# Side-chain replacements in a minibinder against VspR

The target is the transcriptional regulator VspR from Alteromonadales, and the sequence used may cover only one domain. The binding site is a helical surface that mixes nonpolar, polar and charged side chains.

Target sequence: MKIDSLLKQIICMKNINRFSVTEIRTAYLALMCDEELDSQKVRQFIYDDLHKLVKQGWLIKKTASNGKESRFTKTEVFDPAIIAEEIKQSVKEPNRKLSETIKSLYSDLSMLNADLLQCMGALDSFLNLKQQHPELSDEFKEFIHSTKEQKHILKGKIAATEEILKKLKEKK

Starting minibinder, 78 residues: NNPKALPAALELLNKVIELLSDIDSEKATPEQLQKVKEIMAAAQRFIDNGATDEDYEELQAGYKEAKKILRELREAAQ

Predicted structure:
Amino acid sequence: MKIDSLLKQIICMKNINRFSVTEIRTAYLALMCDEELDSQKVRQFIYDDLHKLVKQGWLIKKTASNGKESRFTKTEVFDPAIIAEEIKQSVKEPNRKLSETIKSLYSDLSMLNADLLQCMGALDSFLNLKQQHPELSDEFKEFIHSTKEQKHILKGKIAATEEILKKLKEKK
Amino acid sequence: NNPKALPAALELLNKVIELLSDIDSEKATPEQLQKVKEIMAAAQRFIDNGATDEDYEELQAGYKEAKKILRELREAAQ
């Protein structure tokens, strides 16, 4: 039985249960970020793969009383360790490695954005202190200069990370 | 956690912080600086609290205000 490797990653998370095809598609597309995937084709293969798991007894499909939405619940047969072992045996997954790199770069961007915001806060504080304490103006000028240099470095790191993400998202 | 919102929220946060970083605090009016400080505080709450719908809406408003301030400063330099 073969299902998409990113789909496996999503549903094997321990906090993911009682999910719909639409919710999984949303997570799938979000993790692939700006990839030009046809959202209806993605929905279709997720639907097909989830039904394979229902057939094998790993999921139970339950349809809402209004008939509008089906939800999938993990059974006692569902075992993330067995799924992970099948991946090790079967395939070196280029898309899995690329997806993990993209996730890591978004984490890096989040950290760099926080650092830049802190740097801007420090700069604001030094500018205010310089105005309040003219007798220390030369010392505050040095702190302001150093902080502006740090800001410039952070902006460069962010720009490089964004360029890498753009290039990786252009690959298929 | 809302998987649908997370990438859009991180992109918006990055855009807001980049816009704020382009604002020259030494040329801004006191009113413009106060708004910059409010937007920085909103960005910090977004980082600290995780992306709630209310925090996201505040950050969207902050994005528009930061763009307005940057435009005003460019016009004043002409």

The binder initially lays two helices across target Asn113, Ala114, Leu116, Leu117 and Met120, and forms salt bridges with target Asp124, Lys148 and Lys155. All structures and outcomes here are computational predictions, and none has been checked by experiment. Each trial modifies the best design so far and is compared with it.

## Trial 1: A43L/I47F

With A43L/I47F, computed binding goes down. On the binder's second helix, Leu43 still meets target Leu117, and Phe47 reaches it as well as Ala114. The binder shifts, however, and its Gln44 loses that leucine. The larger side chains may crowd this patch, and the starting design stays.

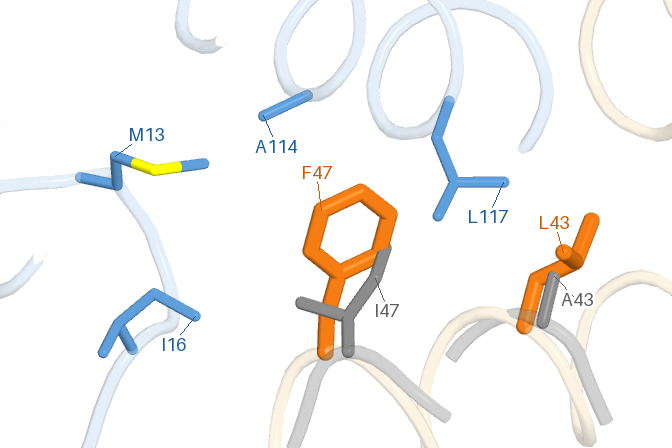
A43L and I47F near target Ala114 and Leu117, with old side chains gray, new ones orange and target residues blue. Throughout, dashed lines are the polar contacts of just the one model drawn; a bond that most other predictions lack is treated as absent in the text.

## Trial 2: K4S/E26I

Predicted affinity is far lower for K4S/E26I. Both positions lie in binder loops: Lys4 only grazes target Thr26, while Glu26 rests on target Leu127 and forms a salt bridge with Lys148. The variant cannot be placed reliably. Losing the charge pair is a plausible cause, though neither replacement is tested alone.

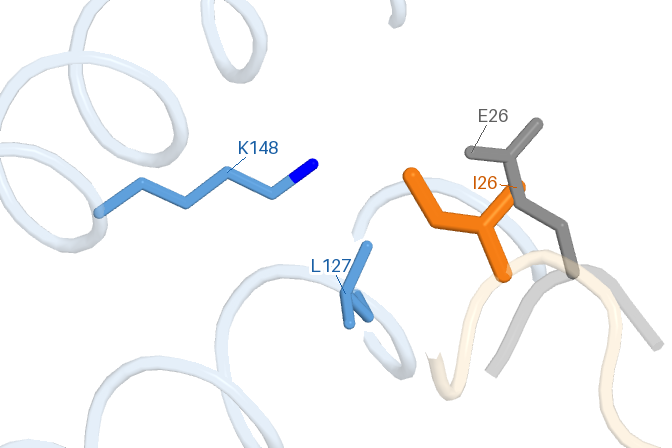
E26I with target Leu127 and Lys148.

## Trial 3: I17M/E26F

I17M/E26F sends computed binding sharply down. Beforehand, Ile17 on the binder's first helix lies against target Asn113 and Leu116; afterwards, no dependable pose emerges. This trial and the previous one both remove binder Glu26, suggesting that a nonpolar side chain cannot stand in for its carboxylate.

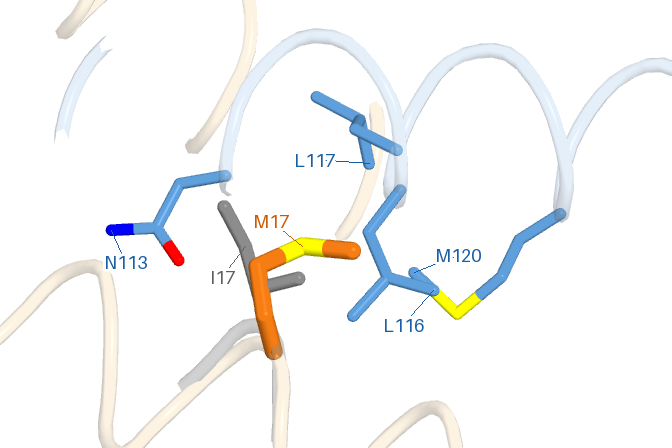
I17M, overlaid on the earlier pose, near target Asn113, Leu116, Leu117 and Met120.

## Trial 4: L10I/I47R

The pair L10I/I47R has lower predicted affinity. Binder position 10 trades a faint contact with target Ser110 for packing against Met13, and binder Arg47 stays on target Ala114 without finding a charged partner. As the pose moves, binder Ile17, Glu26 and Met40 lose target Asn113, Leu127 and Leu117, respectively, which may account for the decline.

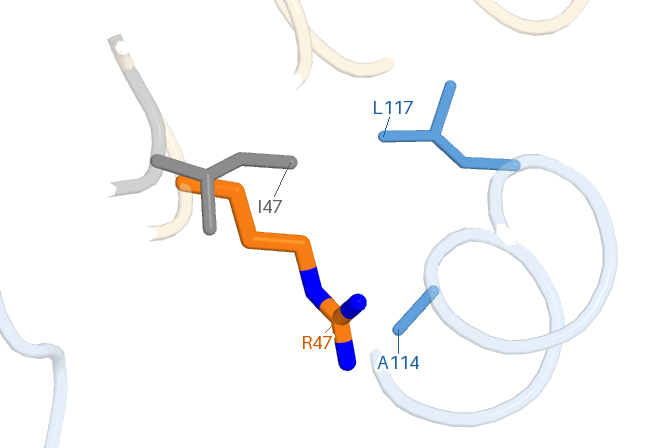
I47R beside target Ala114 and Leu117.

## Trial 5: S25L

Computed binding goes up by a large margin with S25L. In the loop between the binder's helices, Ser25 hardly reaches target Leu127, whereas Leu25 settles against Leu123, Asp124 and Leu127 of the target in an adjusted pose. The leucine probably buries nonpolar surface that the small, polar serine leaves exposed. This replacement is carried forward.

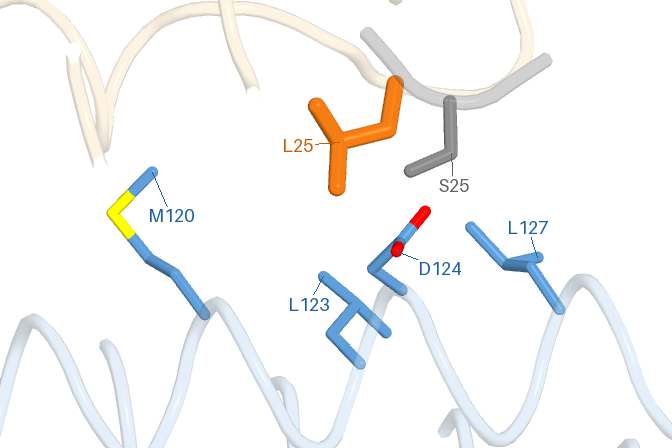
S25L among target Met120, Leu123, Asp124 and Leu127.

## Trial 6: L33P

Predicted affinity is lower after L33P. Binder Leu33 only brushes target Asp124, and proline makes no lasting contact. Binder Leu25 also loses target Leu123, and binder Lys37 loses its salt bridge to Asp124. Proline lacks the backbone hydrogen-bond donor a helix uses, so it may distort the second helix and displace its neighbours.

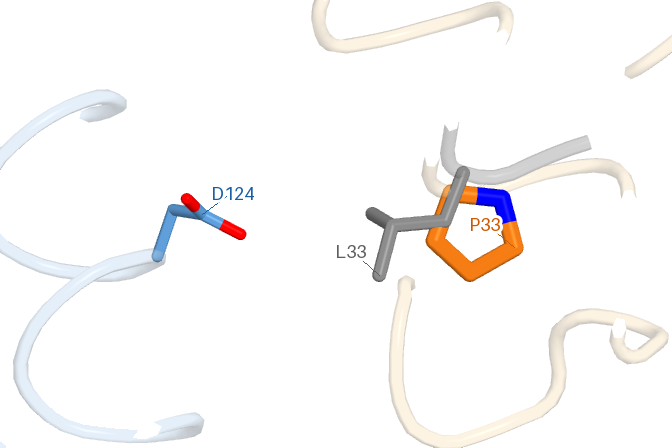
L33P near target Asp124.

## Trial 7: L10V/N49D

L10V/N49D gives higher predicted affinity. Binder Val10, like the leucine before it, just skims target Ser110, and binder position 49 has no stable target contact in either form. The pose changes, but these contacts do not explain the gain. Both replacements join the best design so far.

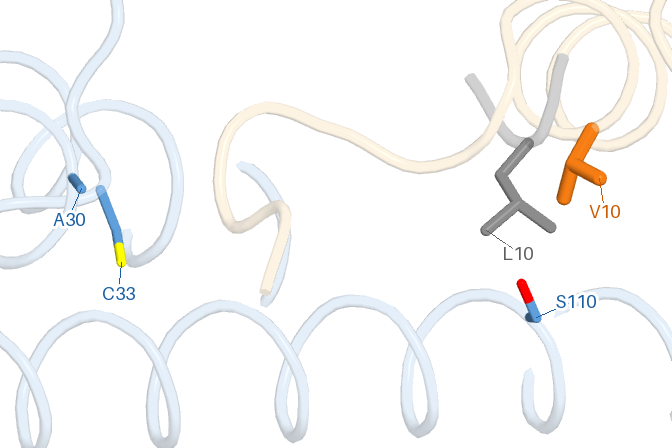
L10V with target Ala30, Cys33 and Ser110.

## Trial 8: L6M/E26R

For L6M/E26R, computed binding goes down steeply. Binder Leu6 originally leans on target Tyr106, but the variant's placement is too uncertain to assign new contacts. Arginine reverses the charge that binder Glu26 offers to target Lys148. The result fits a need for that acid, although a contribution from L6M cannot be excluded.

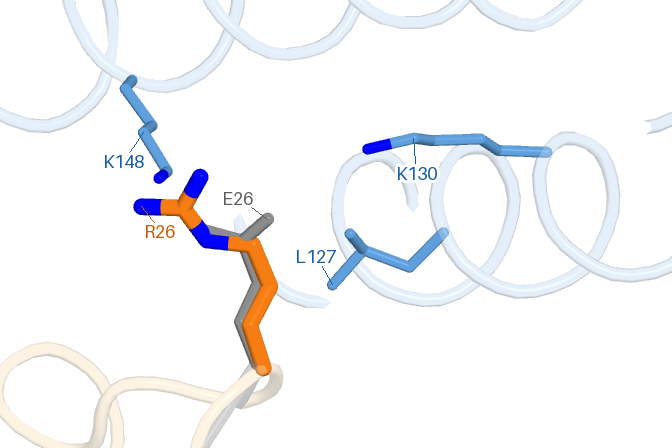
E26R, overlaid on the earlier pose, near target Leu127, Lys130 and Lys148.

## Trial 9: S21V/K37H

Predicted affinity is much lower with S21V/K37H. Binder Val21 keeps serine's packing against target Leu116 and Met120 and its backbone hydrogen bond to Lys151, but loses the hydrogen bond to Lys155. At binder position 37, histidine exchanges the salt bridge to target Asp124 for a hydrogen bond. Either change, or the accompanying shift in pose, could be responsible.

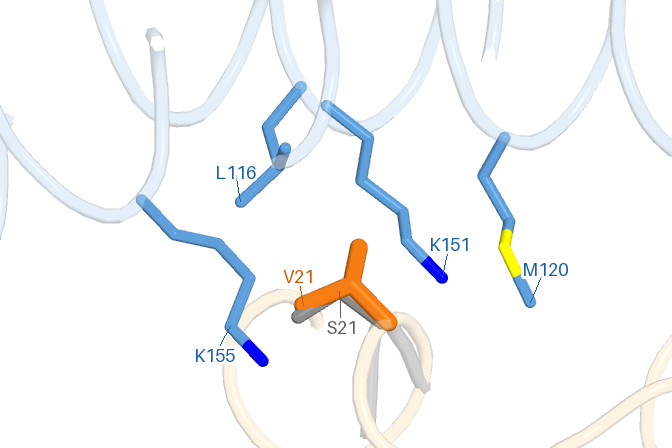
S21V among target Leu116, Met120, Lys151 and Lys155.

## Trial 10: E18D/S21W

E18D/S21W takes computed binding far down. Binder Glu18 lies on target Ile158, near the like charge of Glu162, while Asp18 instead pairs with target Lys155. Binder Trp21 spreads onto target Cys119 and Leu123 and hydrogen-bonds to the Leu116 backbone, giving up serine's bonds to the lysines. These new contacts may come at the expense of overall fit, since the binder moves and its Ile17 leaves target Leu117.

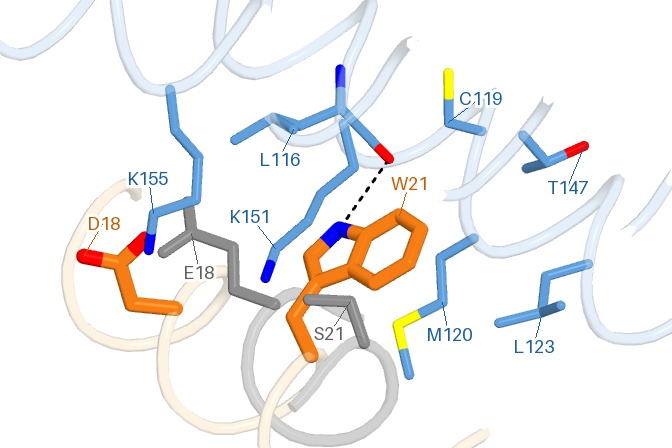
S21W and E18D near target Leu116, Cys119, Met120, Leu123, Lys151 and Lys155.

## Trial 11: L6Y/M40W

The variant L6Y/M40W has far lower predicted affinity. Binder Tyr6 loses leucine's contact with target Tyr106. Binder Trp40 keeps methionine's contacts with target Leu117 and Met120 and adds Asp124, but binder Leu25 comes off Met120 in the altered pose. The rigid indole may fit this central patch less well than flexible methionine, though its effect is not isolated.

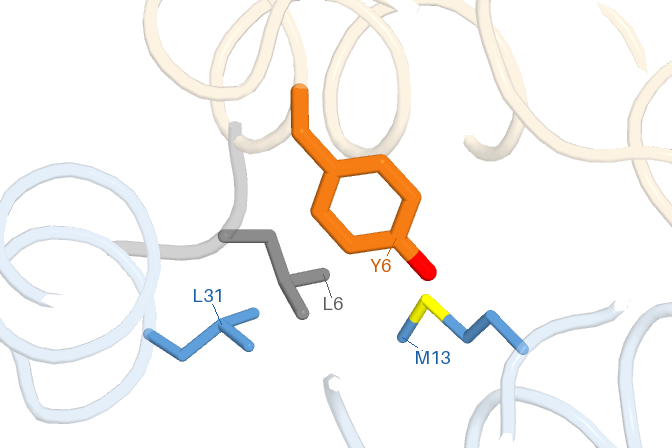
L6Y with target Met13 and Leu31.

## Trial 12: L6S/I17M

With L6S/I17M, computed binding goes up. Binder Ser6 lets go of target Tyr106, while Met17 retains isoleucine's contacts with target Asn113, Leu116 and Leu117. The binder resettles, and its Asn14 gains a hydrogen bond to Asn113, perhaps because unbranched methionine lets the helix seat better. Both replacements are kept, and the result points further to E26F as the problem in trial 3.

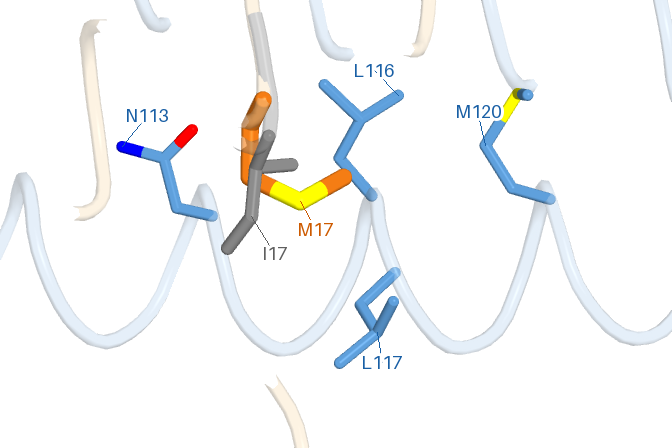
I17M against target Asn113, Leu116, Leu117 and Met120.

## Trial 13: E11I/S21D

Predicted affinity is far lower for E11I/S21D. Binder Ile11 still touches target Tyr106 but lacks glutamate's hydrogen bond to it and its salt bridge to Lys169. Binder Asp21 forms salt bridges with target Lys151 and Lys155 in place of hydrogen bonds, while binder Leu25 slips off target Met120. The new pairs may not repay those losses or the cost of stripping water from aspartate.

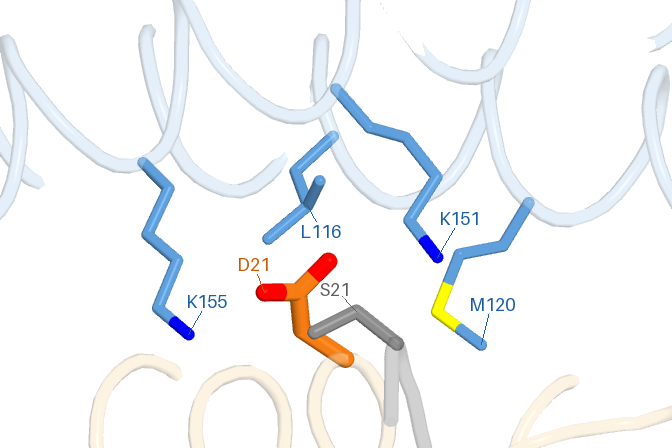
S21D beside target Leu116, Met120, Lys151 and Lys155.

## Trial 14: S21Y/K37E

S21Y/K37E leaves computed binding about the same. Binder Tyr21 keeps the backbone bond to target Lys151 and hydrogen-bonds to His152 instead of Lys155. Binder Glu37 puts a like charge beside target Asp124, and binder Asp22 loses its salt bridge to Lys155. Gains and losses may cancel, or these salt bridges may matter little. Neither replacement is adopted.

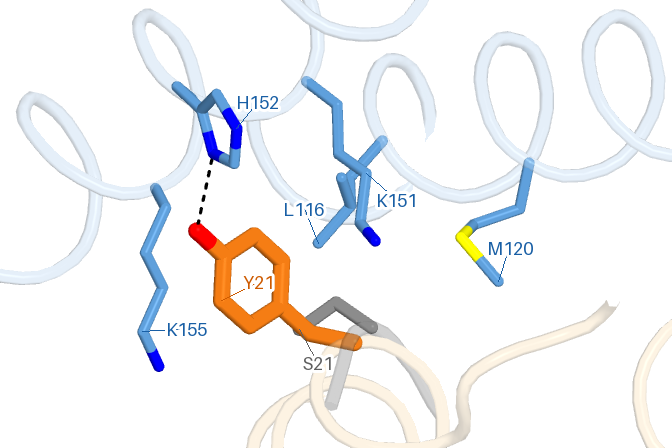
S21Y near target Leu116, Lys151, His152 and Lys155.

## Trial 15: L33Y/A43Q

Computed binding goes down with L33Y/A43Q. Binder Tyr33 turns a marginal contact into a hydrogen bond with target Asp124 and also reaches Leu127, while binder Gln43 stays on target Leu117. The binder's central loop gains contacts with target Lys148 and Lys151, but its Pro7 and Val10 lose target Tyr106, and Val10 also loses Leu109. Tightening one end of the interface apparently loosens the other.

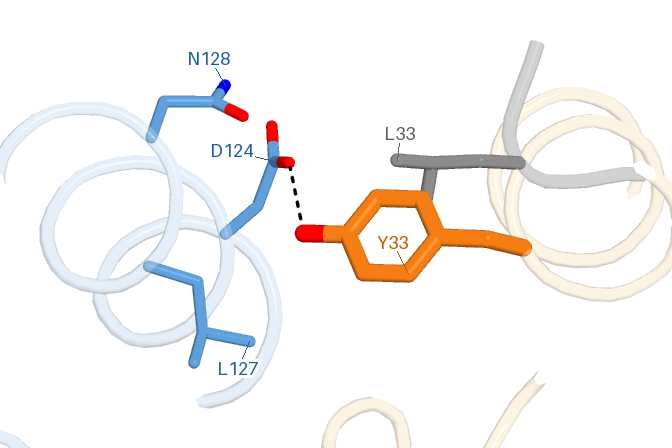
L33Y with target Asp124, Leu127 and Asn128.

## Trial 16: P3Y/M17N

Predicted affinity is essentially unchanged by P3Y/M17N. Binder Tyr3 lightly touches target Ser107 and Ser110, where proline has no persistent contact. Binder Asn17 hydrogen-bonds to target Asn113, keeps Leu116 and swaps Leu117 for Met120. The polar bonds may offset packing lost here and at binder Ser21 and Leu25. The pair is not carried forward.

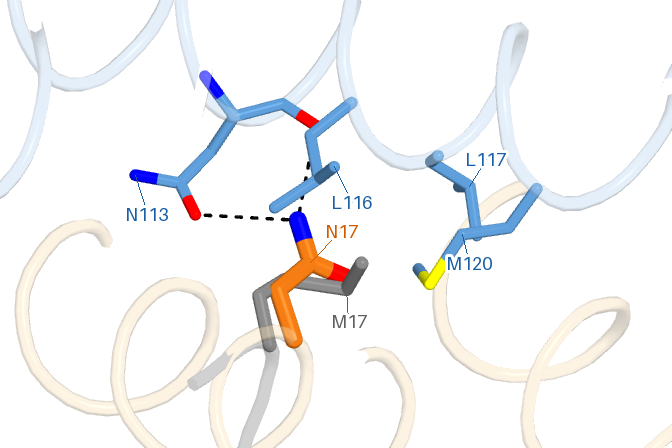
M17N among target Asn113, Leu116, Leu117 and Met120.

## The final design: L6S/L10V/I17M/S25L/N49D

The best design overall comes from trial 12. Its predicted affinity is far higher than that of the start, and its interface is modelled with confidence.

Final sequence: NNPKASPAAVELLNKVMELLSDIDLEKATPEQLQKVKEIMAAAQRFIDDGATDEDYEELQAGYKEAKKILRELREAAQ

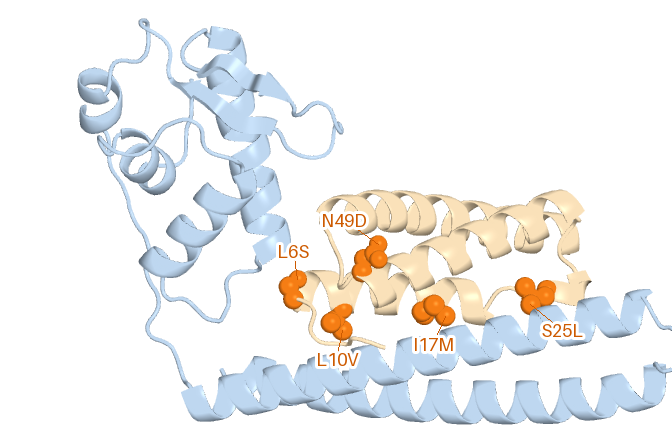
The final complex, with the target pale blue, the binder pale orange and the L6S/L10V/I17M/S25L/N49D side chains as orange spheres.

The predictions favor a binder that covers the target's nonpolar strip from Leu116 to Leu127. Leucine at binder position 25 is the only gain traced to a single replacement. Binder Met17 and Met40 cover the middle of the strip, although a hydrogen-bonding asparagine at 17 is tolerated alongside P3Y. Farther along, binder Pro7 and Val10 rest on target Tyr106.

Among polar contacts, the predictions most consistently favor glutamate at binder position 26, facing target Lys148. With less certainty, they support binder Glu11 beside target Tyr106 and Lys169, and binder Asn14 beside target Asn113. Binder position 21 suits serine, or tyrosine when paired with K37E, so the salt bridge from binder Lys37 appears replaceable in that setting.

The changes to avoid are nonpolar or positive side chains at binder position 26 and proline at 33. Valine, tryptophan or aspartate at 21, tyrosine at 33, and bulkier side chains at 40, 43 or 47 also accompany lower predicted affinity. Apart from the proline, these warnings all rest on paired replacements. Added local contacts often come with lower computed binding when the binder shifts and loses packing elsewhere.